# Side-chain choices in a minibinder for a bacterial oxidative damage protection protein

The target was a bacterial oxidative damage protection protein: MTGRTVQCVKLGHEAPGLERPPFADALGREIFENVSAQAWNEWQQSMMIKIINEYRLNLAEQQDFEMLIKQMRLFLNLGGGDEQSQGDQGVLEVENPERGRG

Starting minibinder: SKMKRIIKAIEKLKKALKEYAKEKGINLYAKGAGSKLKGDAIMMVVQLAMLYDALKKIEKQDISKEEKKEIKKTLDEVKELIKNR

Predicted starting complex, target first:
Amino acid sequence: MTGRTVQCVKLGHEAPGLERPPFADALGREIFENVSAQAWNEWQQSMMIKIINEYRLNLAEQQDFEMLIKQMRLFLNLGGGDEQSQGDQGVLEVENPERGRG
Amino acid sequence: SKMKRIIKAIEKLKKALKEYAKEKGINLYAKGAGSKLKGDAIMMVVQLAMLYDALKKIEKQDISKEEKKEIKKTLDEVKELIKNR
Repeated sequence: MTGRTVQCVKLGHEAPGLERPPFADALGREIFENVSAQAWNEWQQSMMIKIINEYRLNLAEQQDFEMLIKQMRLFLNLGGGDEQSQGDQGVLEVENPERGRG
Repeated sequence: SKMKRIIKAIEKLKKALKEYAKEKGINLYAKGAGSKLKGDAIMMVVQLAMLYDALKKIEKQDISKEEKKEIKKTLDEVKELIKNR
């Protein structure tokens, strides 16, 4: 581990990344490239466990699983965030320091 | 194929989760087993659920009876690991 870091979309800054993708699909790669180990651990320990246990999710039920994934993406600030942000005319300007001076 | 890749990933995760459960003395097939899992292990369950969902979607597609049979076998095995979370 040579200090691999990612620009963590959840934390809003660069932070140590995961050693490997948590899933073997596009979502796993998205998390691997955009979510720090800290943010991922926060999801696993705080939100994911809470959601599964409190709502008694049956992950073999497609709707329950899809809800969990949706919550994961929301918590980690993933989803179509860039795309939805760009769909909202103001979000592309969130990195406009001259216009957003305050 | 996508189906074969998913099944291979499932088998790897099943093995890892079963080794975790053996180490912790957890019966993965008992009701409420998931409540005994800690973050790393519950993450493996979620990973299996993700692959389970992907494989279910393939099962719904226009695939051969042979492919459906192979997928069904895998789905049944994974379902038992993730349904009692």

All structures and binding effects here are model predictions, so experiments might show something different.

## Helices 2 and 3 against the target

The first candidate changed binder D to Q at position 40, A to V at position 49 and K to H at position 79. D40 had grazed target Q44, A49 had rested against target L59 and F65, and K79 against target A60. The predicted effect on binding was negative. No reliable pose emerged, leaving the cause unclear.

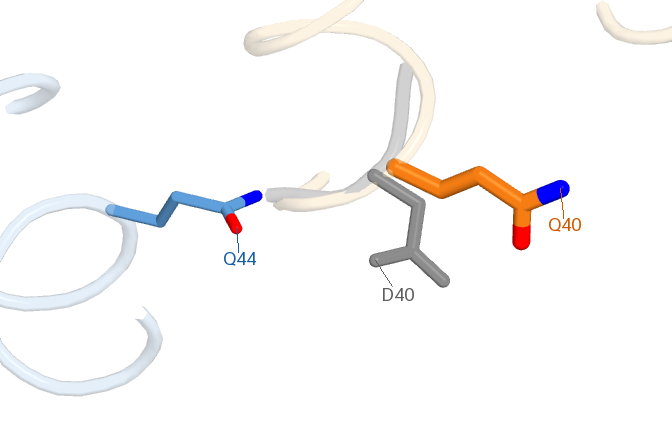
D to Q at position 40 near target Q44, overlaid on the earlier pose, with the old side chain gray, the new orange and target residues blue. Throughout, dashed lines are the polar contacts of just the one model drawn; the description keeps to bonds found in a majority of the models.

Next came D to Y at position 53 in helix 2, where the aspartate had leaned on target F65. The predicted consequence was greatly strengthened binding, and this became the template, the design carried forward. The tyrosine lay against target Q62 and F65 and hydrogen-bonded to the target backbone from L59 through Q62. Its ring probably covered nonpolar surface while extending a hydroxyl to the loop.

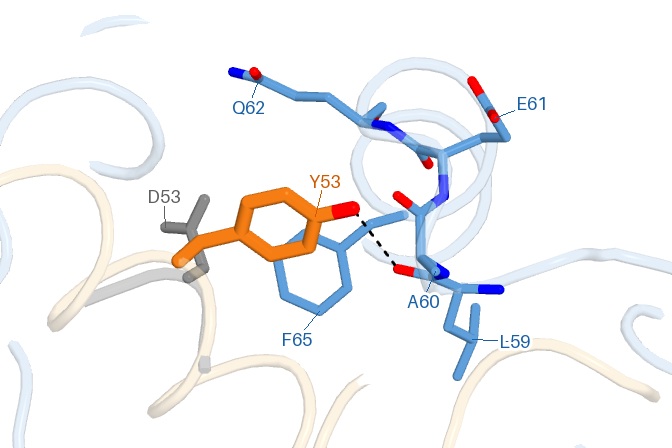
D to Y at position 53, overlaid on the new pose, with target L59 through Q62 and F65.

K to W at position 79 replaced the helix 3 lysine lying against target A60. The short version: likely worse binding. Tryptophan kept that contact and others appeared elsewhere, but binder A49 and I82 both lost target L59, suggesting that the bulky ring disturbed the fit.

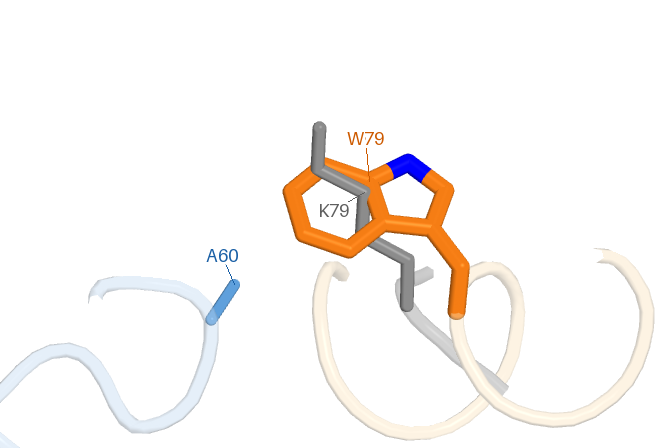
K to W at position 79 beside target A60.

## Along helix 2

I to L at position 42 altered a residue touching target M48. This candidate outperformed the template in predicted binding and replaced it. Leucine reached target M48, I49 and I52, so its shape may have suited that hydrophobic patch better.

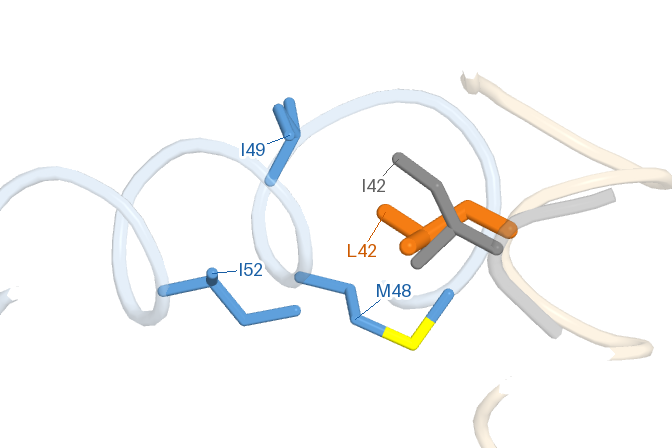
I to L at position 42 with target M48, I49 and I52.

A to N at position 49 replaced the methyl group tucked against target L59 and F65. Following this mutation, the complex was predicted to be far less stable. The binder could not be placed reliably; a larger, polar group plausibly fitted badly in that tight, greasy spot.

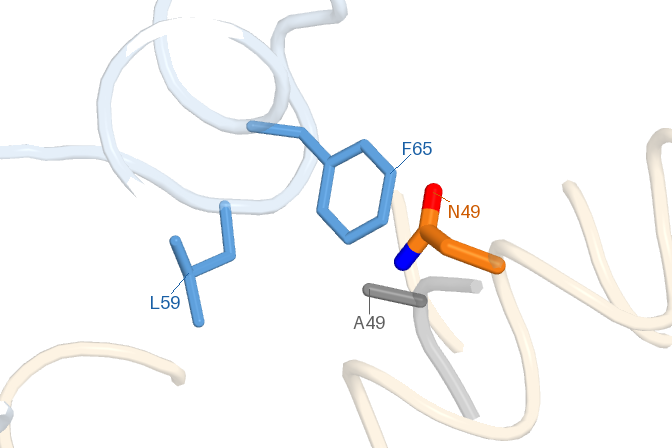
A to N at position 49 with target L59 and F65.

Another candidate combined S to K at position 35, L to M at position 42 and L to Y at position 51. Only L42 had steady partners, target M48, I49 and I52. With these on the binder, predicted binding went up, and all were carried forward. Methionine kept the same partners, Y51 brushed target A24, and K35 sat near the similarly charged target R56. These contacts did not explain the gain.

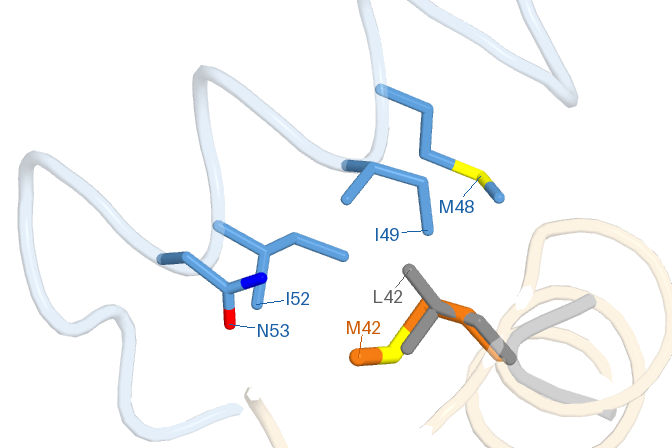
L to M at position 42 with target M48, I49, I52 and N53.

## Around the target's L57 to E61 loop

Y to W at position 53 exchanged the ring that touched target Q62 and F65 and bonded to the neighboring backbone. The computed effect on binding was about neutral, so tyrosine stayed. Tryptophan kept only the bond to target L59 but lay against A60, E61, Q62 and F65, perhaps compensating with broader packing.

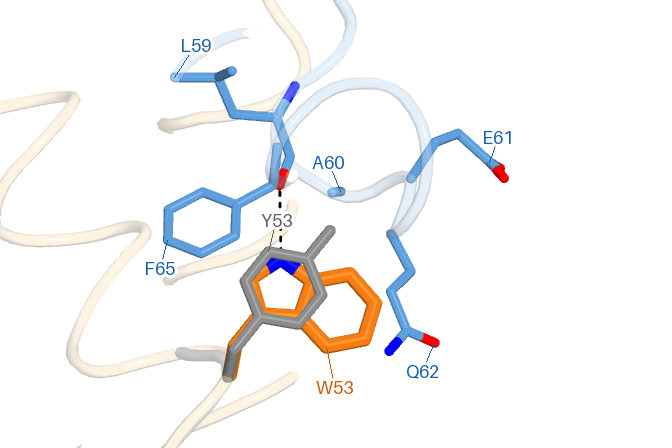
Y to W at position 53, overlaid on the new pose, with target L59 through Q62 and F65.

Y to L at position 53 replaced that same tyrosine, alongside K to L at position 83, a loop residue skimming target N58 and A60. The modelled consequence was weakened binding. L83 remained peripheral, while L53 touched target E61, Q62 and F65 without the backbone hydrogen bonds, a plausible but unisolated cause.

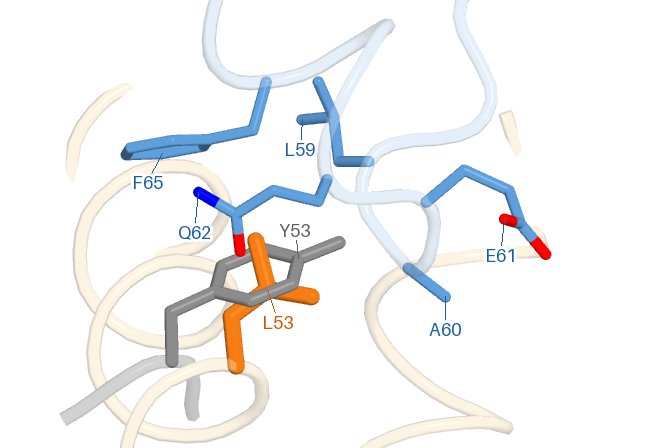
Y to L at position 53 with target L59 through Q62 and F65.

G to Q at position 34 came with K to E at position 83. G34 had grazed target N53, and K83 target N58 and A60. In short, better binding was predicted, and this became the template. Q34 brushed target I52, E83 kept the same light contacts, and binder N84 regained a hydrogen bond to the target L57 backbone, so the benefit may have been indirect.

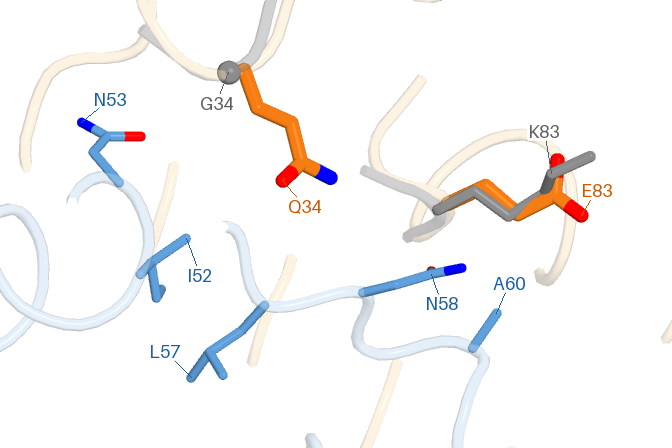
K to E at position 83 and G to Q at position 34 with target I52, N53, L57, N58 and A60.

L to E at position 13, off the interface in helix 1, accompanied Y to S at position 53, which removed the ring bonded to the target loop. Against the template, this pair was predicted to underperform badly. Serine bonded to target Q62 and touched F65, but the backbone bonds vanished, and binder Q47 lost target P22 and F23. Serine was probably too short, though E13, still without target contacts, could also have unsettled the fold.

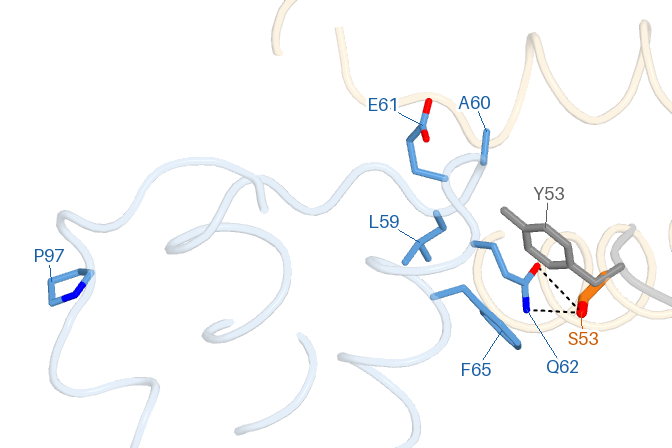
Y to S at position 53 with target L59 through Q62 and F65.

## The rim of the interface

The next candidate carried A to K at position 9, K to S at position 38 and A to G at position 41. Only K38 had even brushed the target, at I49. Afterward, the modelled complex was about equally stable. Contacts were unchanged, consistent with these positions contributing little.

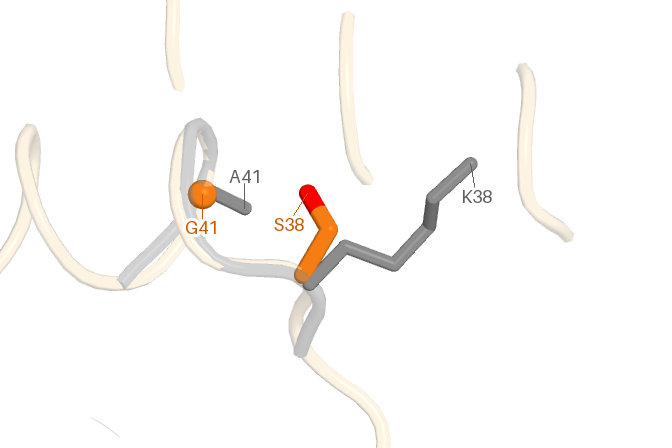
K to S at position 38 and A to G at position 41, with no target residue close enough to draw.

A to K at position 9 was also combined with E to K at position 23 and E to K at position 83. Only E83 had grazed the target, at N58 and A60. Predicted binding stayed roughly flat against the template. The lysines found no new partners, suggesting that charge mattered little there.

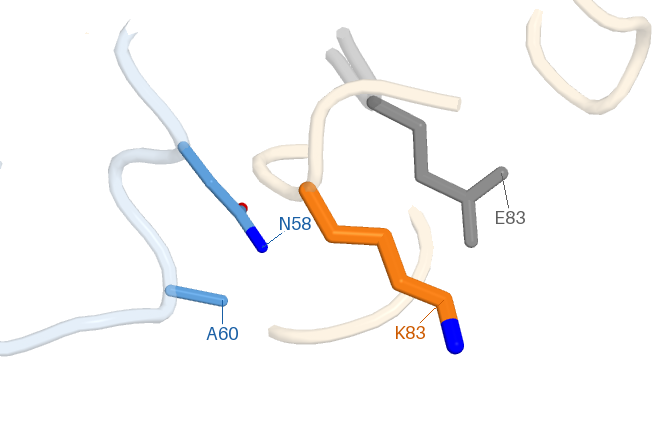
E to K at position 83 near target N58 and A60.

## The target's Q44 to I52 helix

M to V at position 42, Y to H at position 51 and A to K at position 54 came together. M42 had covered target M48, I49 and I52, Y51 had skimmed target A24, and A54 had no steady partner. The expected effect on binding was negative. Valine lost target I52, histidine lost A24, and lysine met D25, but no single mutation could be blamed.

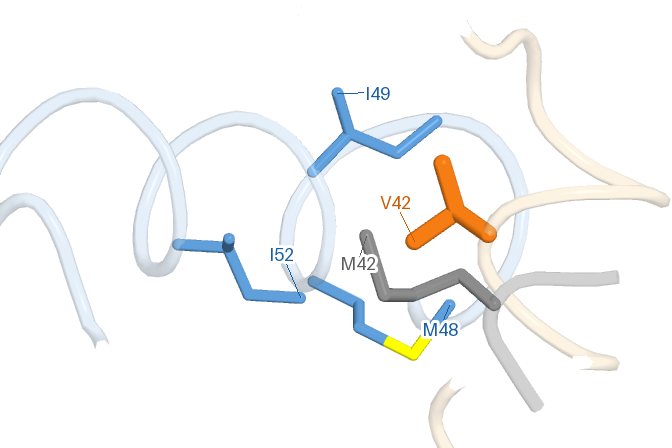
M to V at position 42 with target M48, I49 and I52.

M to P at position 42 changed only the methionine on that patch. The predicted consequence was roughly preserved binding. Proline kept just target I49, and binder D40 lost its hydrogen bonds, while binder V46 picked up target M48. That may have compensated, though the contacts did not fully explain such tolerance of a helix-breaking residue.

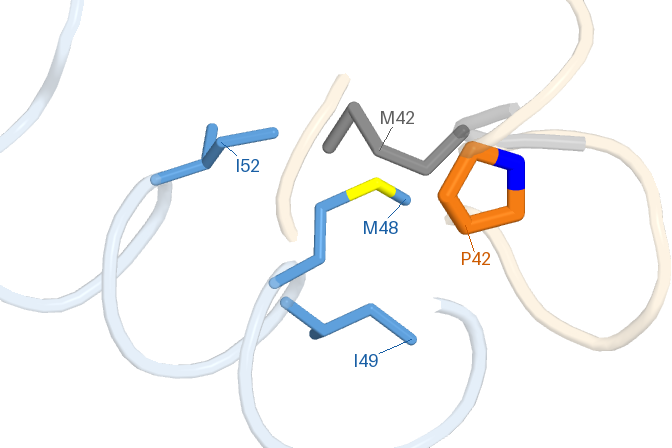
M to P at position 42 with target M48, I49 and I52.

D to N at position 40 removed the charge from a residue hydrogen-bonded to target Q44 and Q45. The short version: likely no change in binding. The pose shifted but the bonds survived, suggesting that a neutral amide served about as well.

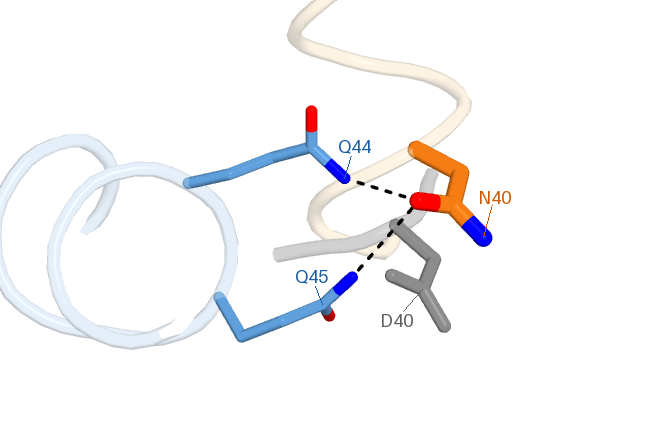
D to N at position 40 with target Q44 and Q45.

## The surface around target F23, L59 and F65

V to Y at position 45 was paired with M to F at position 50. V45 had grazed target L59, and M50 had rested on target F23 and F65. The pair underperformed the template in predicted binding. Y45 settled against target L59 and F50 added target D25, L27 and I69, but hydrogen bonds to target Q45 and L57 disappeared. The added bulk may have displaced those polar contacts.

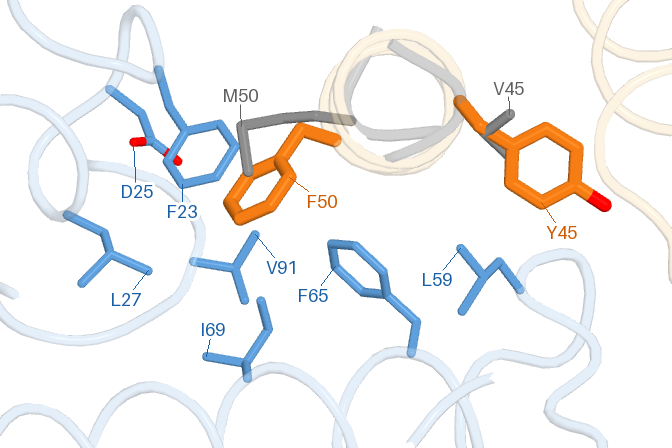
M to F at position 50 and V to Y at position 45 with target F23, D25, L27, L59, F65 and I69.

L to F at position 13, away from the target, joined A to G at position 49 and I to V at position 82. A49 had touched target L59 and F65, and I82 target L59 and A60. Following these mutations, the modelled complex was less stable. Valine kept its partners, whereas glycine only skimmed target F65, making the missing methyl group a reasonable suspect.

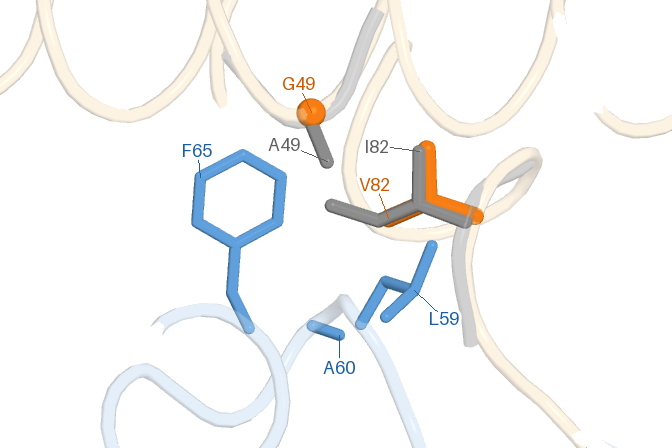
I to V at position 82 and A to G at position 49, overlaid on the new pose, with target L59, A60 and F65.

M to S at position 43 came with Y to Q at position 52. M43 had nestled among target F23, W40, Q44 and M48, while Y52 had brushed target A60. With both mutations, predicted binding went sharply down. Serine retained only target Q44, now hydrogen-bonded, Q52 stayed marginal, and helix 3 lost some packing. Emptying the hydrophobic pocket was probably the larger cost.

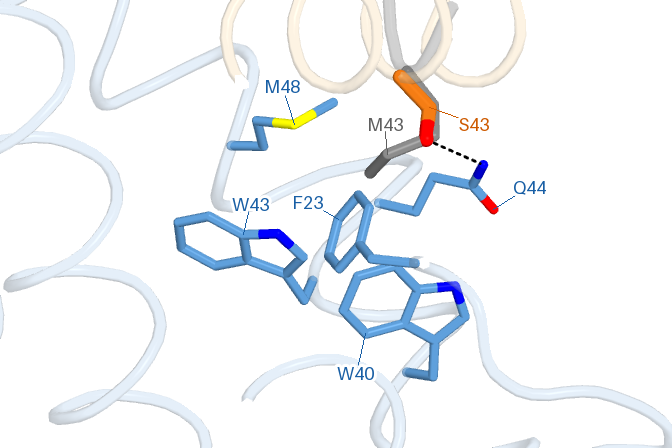
M to S at position 43 with target F23, W40, W43, Q44 and M48.

M to Y at position 50 accompanied N to Y at position 84. M50 had touched target F23 and F65, and N84 had bonded to target L57 and N58. The predicted effect on binding was about neutral. Y50 added target L27, I69 and a hydrogen bond to D25. Y84 spread across target I52, N53 and R56 through N58, trading the L57 bond for one to N53. The wider footprint brought no clear gain, for reasons the contacts did not reveal.

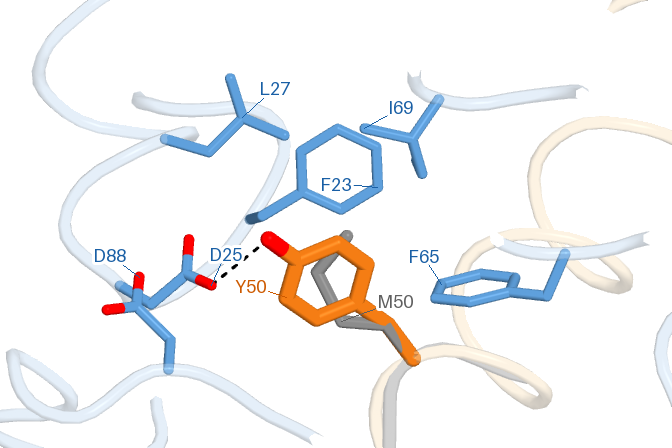
M to Y at position 50, overlaid on the new pose, with target F23, D25, L27, F65 and I69.

## What this target wants from a binder

The best design carried Q34, K35, M42, Y51, Y53 and E83. It had a confidently modelled interface and was predicted to bind far better than the start.

Its sequence: SKMKRIIKAIEKLKKALKEYAKEKGINLYAKGAQKKLKGDAMMMVVQLAMYYYALKKIEKQDISKEEKKEIKKTLDEVKELIENR

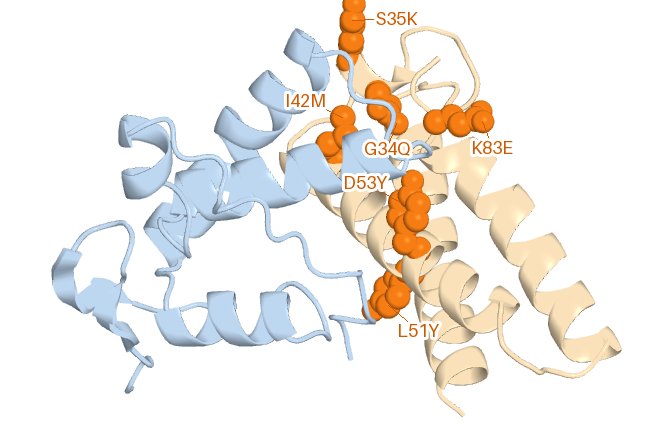
The whole final complex, with the target pale blue, the binder pale orange and side chains differing from the start as orange spheres.

The predictions favored an interface carried by binder helix 2. Position 53 did best with an aromatic hydrogen-bond donor, Y or W, reaching the target backbone around L59. Position 49 favored alanine against target L59 and F65, and position 43 appeared to need a long hydrophobic side chain. Position 42 was more forgiving, accepting L, M and even P, while position 40 accepted D or N. Binder V46, Q47 and M50 covered target F23, and K79, I82 and N84 held the target's L57 to A60 stretch.

The predictions disfavored asparagine at 49, tryptophan at 79 and aspartate at 53. Combined mutations also cautioned against leucine or serine at 53, glycine or valine at 49, and serine at 43. Candidates with larger rings at 50 touched more of the target without improving predicted binding.